# Mutating a minibinder against a BlaI/MecI/CopY family transcriptional regulator

The target is a BlaI/MecI/CopY family transcriptional regulator from Cellvibrionales.

Target sequence: MKHRSQSNTLPQLGELELSVLRLLWECPEQEAKNIWQALPQAERLSLNTVQSTLERLHRKQLLHRHKKGRAYFYRPALERGEFLGKLLGGVIAKVHTGTLSPILSGFVDFADNISEESLTELEQLIAAKKQKRQVAP

Starting binder: SFYDAFFDVLFEVLKHSEDTFEEQEELAKRELKRKYENGEISKIEALILMLMLSLIIYVQNNS

All structures and binding effects here are computed, so experiments might show something different.

## Design 1: F11→L

F11 sits in helix 1 of the starting binder, which has no reliable pose to read contacts from. Predicted affinity goes up, making this the running best. L11 rests against target E15 and L18, where a smaller hydrophobic side chain may seat the helix better.

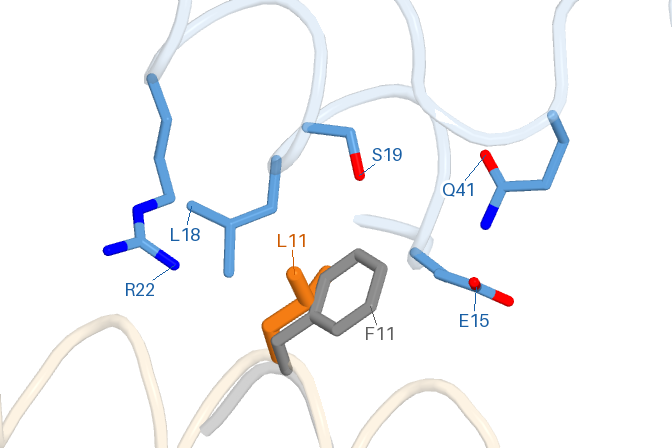
F11→L near target E15, L18 and R22, with the old side chain gray, the new one orange and target residues blue. Only one of the repeated predictions is pictured each time, with dashes for its possible hydrogen bonds; the text counts only contacts that most of the models share.

## Design 2: L32→I, L51→F

L32 in helix 2 touches target F110, and L51 in helix 3 touches target F107. This sequence is predicted to bind about as tightly, so neither mutation is kept. Both contacts persist, and F51 also reaches target I103 and L104 without evident benefit.

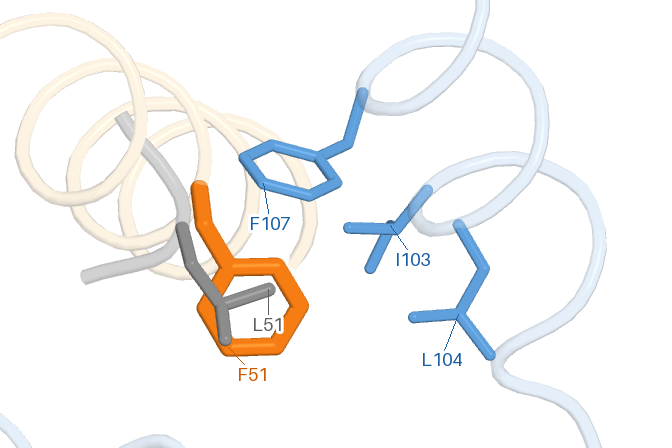
L51→F beside target I103, L104 and F107.

## Design 3: Y3→E, I56→Y

Y3 in helix 1 meets target R80, G81 and L84, while I56 in helix 3 meets target L87, L88 and V91. The mutant should bind more strongly than the running best, and replaces it. E3 retains target R80, Y56 retains target L87 and V91, and binder F7 gains target L84. Glutamate may complement the arginine's charge, but either mutation could be responsible.

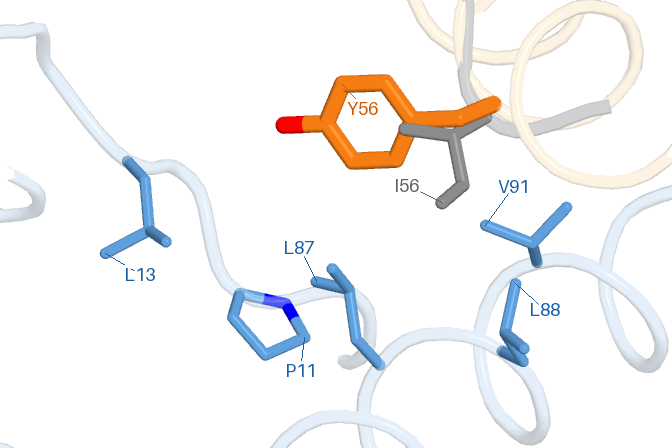
I56→Y near target L87, L88 and V91.

## Design 4: F7→W

F7 in helix 1 nestles among target L18, R22, W25, R80, F83 and L84. The predicted outcome is a large loss of affinity, so F7 stays. W7 trades target R80 for L87, suggesting that the double ring sits awkwardly in this pocket.

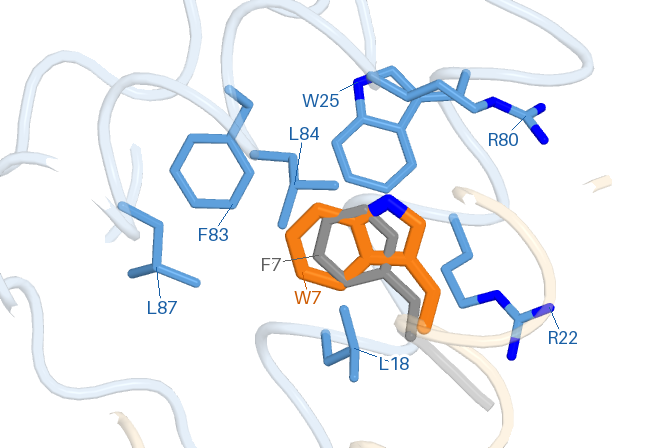
F7→W among target L18, W25, R80, F83 and L87.

## Design 5: E3→A, L14→S, Y56→L

E3 contacts target R80, L14 in helix 1 contacts target E15 and L18, and Y56 contacts target L87 and V91. Computed affinity drops sharply, and the mutations are discarded. The binder no longer docks convincingly. Losing hydrophobic L14 is a plausible cause, though not isolated here.

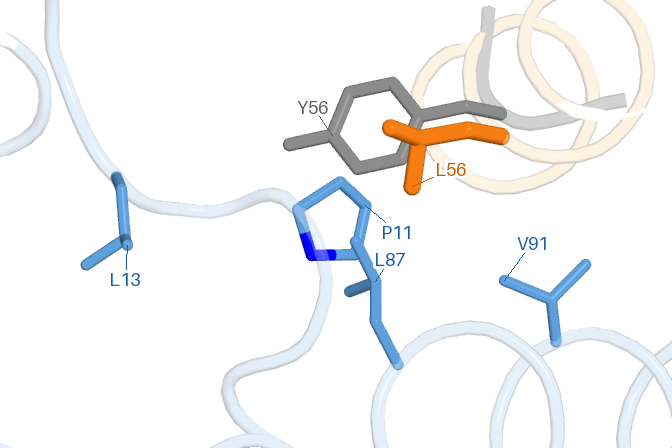
Y56→L near target L87 and V91.

## Design 6: S17→K, Y56→M

Loop residue S17 has no lasting target contact, while Y56 leans on target L87 and V91. This sequence is expected to bind more loosely and is set aside. K17 finds no partner and M56 touches the same pair, so the contacts leave the loss unexplained.

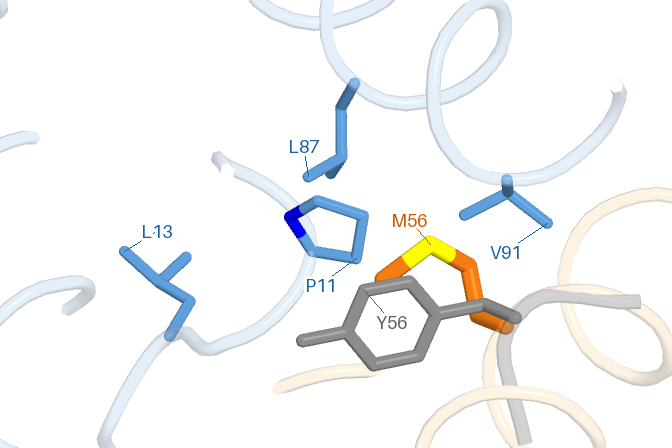
Y56→M near target L87 and V91.

## Design 7: L10→K, L14→E, K33→D

In helix 1, L10 and L14 both cover target L18, with L14 also touching target E15. K33 in helix 2 hydrogen-bonds to target N113. The mutant should bind far more weakly than the running best, which stands. No dependable pose remains, perhaps because charges suit the target's leucine poorly and E14 would face another glutamate.

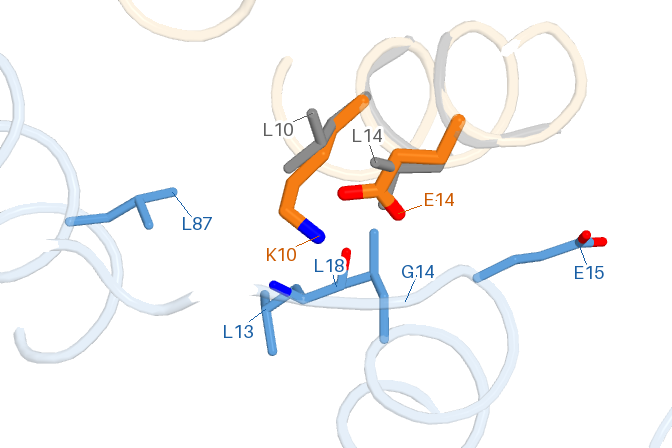
L14→E and L10→K, laid onto the earlier design's pose, near target E15 and L18.

## Design 8: S17→K, K29→Q, S54→L

S17 is still unengaged, K29 in helix 2 touches target G106 and F110, and S54 in helix 3 grazes target I103. The prediction is a gain of affinity, and all three carry forward. K17 stays free and Q29 keeps target F110, while L54 spreads across target I103, G106 and F107. Binder K33 and L47 also gain target I114. Filling the hydrophobic patch opposite position 54 seems the likeliest contribution.

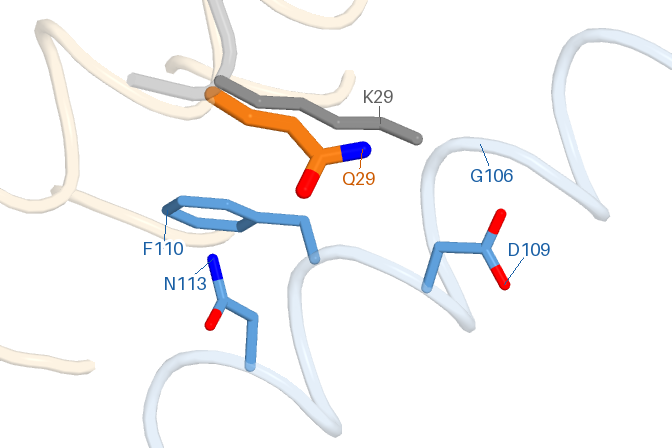
K29→Q near target G106, D109, F110 and N113.

## Design 9: E25→H, Q29→W

E25 in helix 2 lies near the like-charged target D109, and Q29 touches target F110. Predicted affinity goes down, so neither is adopted. H25 meets target G106 and W29 covers target D109, F110 and N113, but binder K33 loses target I114. The tryptophan may displace the helix enough to outweigh any relief of repulsion.

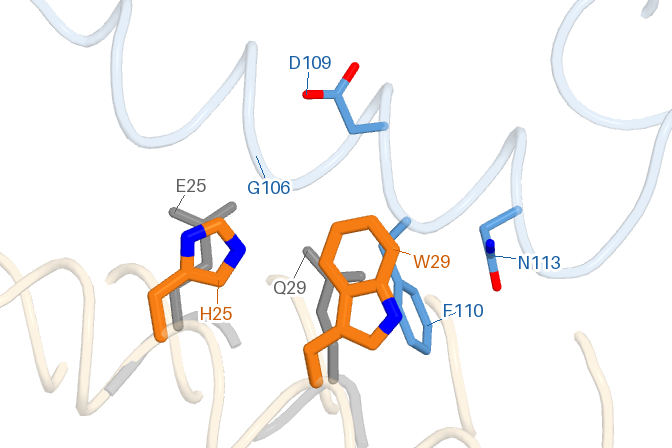
Q29→W and E25→H opposite target G106, D109, F110 and N113.

## Design 10: Y36→R, L54→Q, Y56→F

Y36 in helix 2 rests on target I114, L54 on target I103, G106 and F107, and Y56 on target L87. This sequence is modelled as binding much more loosely and is dropped. F56 keeps its partner, but R36 and Q54 only skim the surface, and binder K43 loses its hydrogen bond to target S115. Polar replacements probably serve these hydrophobic patches poorly.

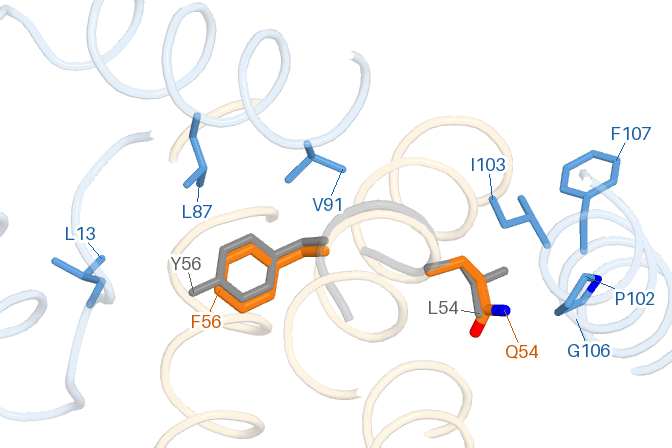
L54→Q and Y56→F near target L87, I103, G106 and F107.

## Design 11: L55→V

L55 in helix 3 touches target I103. The mutant should bind much as the running best does, so L55 stays. V55 holds the same contact while binder Y56 and V59 gain target V91 and V95, respectively, perhaps offsetting the lost bulk.

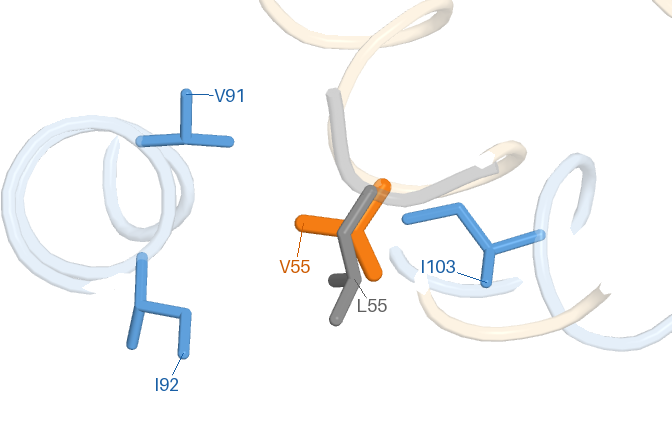
L55→V near target V91, I92 and I103.

## Design 12: E3→Y, L54→S

Both mutations restore starting residues. E3 currently touches target R80 and L84, and L54 spans target I103, G106 and F107. A loss of affinity is predicted, and the running best stands. Y3 adds target G81, but S54 only brushes target I103, which fits a need for hydrophobic bulk there without proving it.

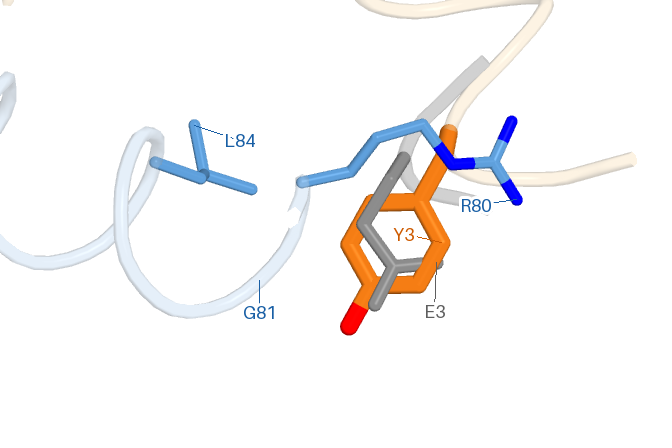
E3→Y beside target R80, G81 and L84.

## Design 13: F7→Y, Q60→L

F7 lies against target L18, R22, W25, F83 and L84, while Q60 in helix 3 has no regular partner. Computed affinity rises, and both mutations are kept. Y7 stays in the pocket and hydrogen-bonds to the backbone of target R80 and L84. L60 remains unengaged, so the new hydroxyl is the likelier explanation.

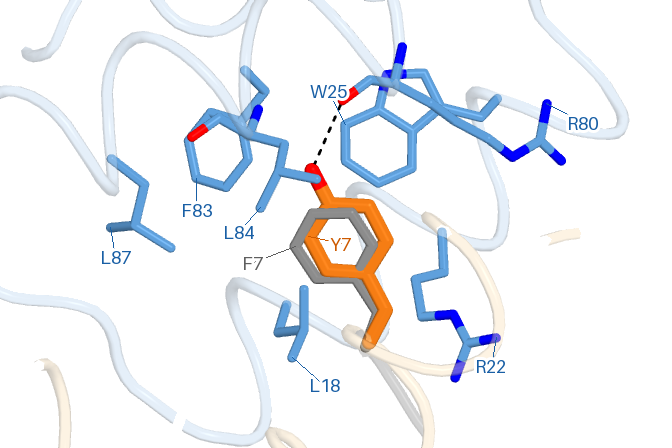
F7→Y among target W25, R80, F83 and L84.

## Design 14: Y7→F, E25→R, Y56→M

Y7 bonds to the target backbone, E25 sits near target D109, and Y56 touches target L10, L87 and V91. This sequence is predicted to bind less tightly and is not retained. R25 grazes target G106 and D109, M56 lacks the target L10 contact, and F7 cannot make the backbone hydrogen bonds, which may be the main cost.

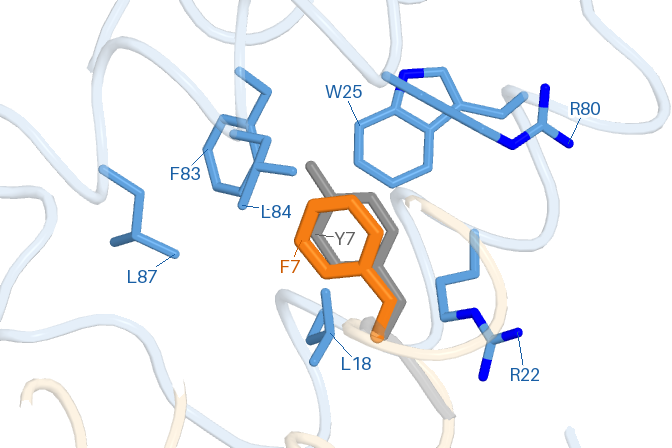
Y7→F among target W25, R80, F83 and L84.

## Design 15: A46→M, Y58→G, V59→N

Along helix 3, A46 touches target F110, Y58 target I103, and V59 target V91 and K94. The mutant should bind far less strongly than the running best and is discarded. M46 adds target I114 and N59 hydrogen-bonds to target K94, but G58 loses contact. Glycine removes aromatic packing and may also loosen the helix.

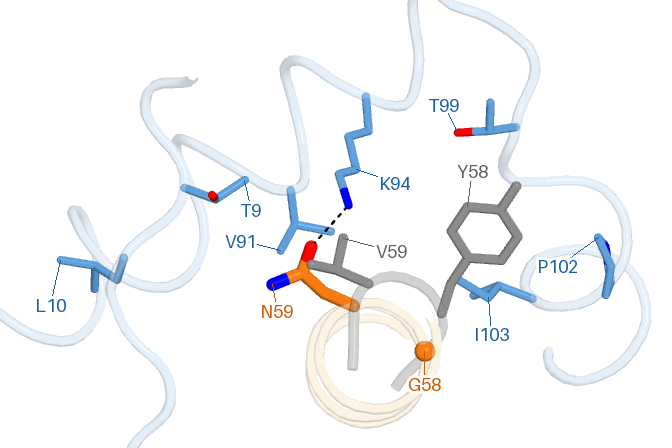
V59→N and Y58→G near target V91, K94 and I103.

## Design 16: K17→R, E25→R, Y56→M

K17 brushes target Q12 and L13, E25 neighbors target D109, and Y56 contacts target L10, L87 and V91. The predicted outcome is a gain of affinity, and all three are kept. R17 hydrogen-bonds to the backbone of target P11, R25 removes the like-charge pairing, and M56 adds target L88. Binder L55, V59 and L60 gain packing too. Since E25→R and Y56→M also appear in design 14, the difference probably lies in keeping Y7, adding R17, or both.

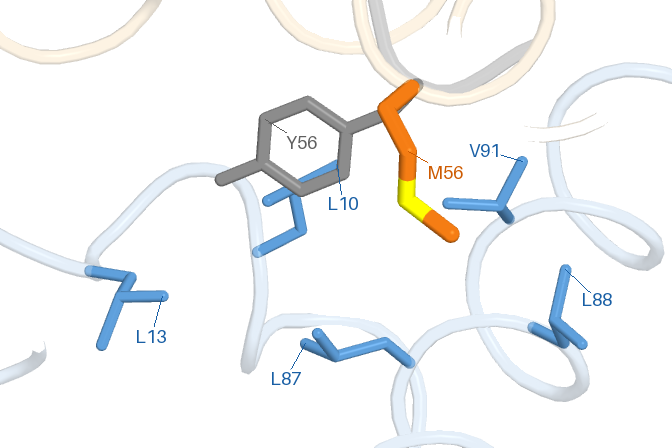
Y56→M among target L10, L87, L88 and V91.

## The overall best design

Design 16 is the best overall, with far stronger predicted binding than the start.

Final sequence: SFEDAFYDVLLEVLKHREDTFEEQRELAQRELKRKYENGEISKIEALILMLMLLLMIYVLNNS

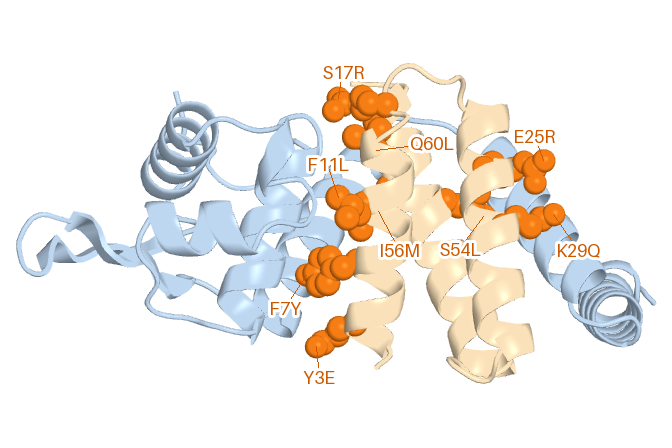
The final complex, with the target pale blue, the binder pale orange and side chains that differ from the start as orange spheres.

## What this target wants from a binder

The predictions favor a broad hydrophobic face with a few polar anchors. On helix 1, that means tyrosine at position 7, filling its pocket and bonding to the target backbone, and leucines at 10, 11 and 14 around target L18. Binder D4 and D8 add salt bridges to target R80 and R22.

On helices 2 and 3, the favored designs cover target I103, F107, F110 and I114 with nonpolar or aromatic side chains, including Y36, L54 and Y58. Positions 32, 51 and 55 tolerate the hydrophobic swaps tried. Methionine at 56 appears in a gain only alongside Y7, R17 and R25, so its own value is uncertain.

The predictions disfavor tryptophan at 7. Judging from combined mutations, they also argue against polar residues at 10, 14 and 54, and glycine at 58. Extra contacts alone do not reliably raise predicted affinity.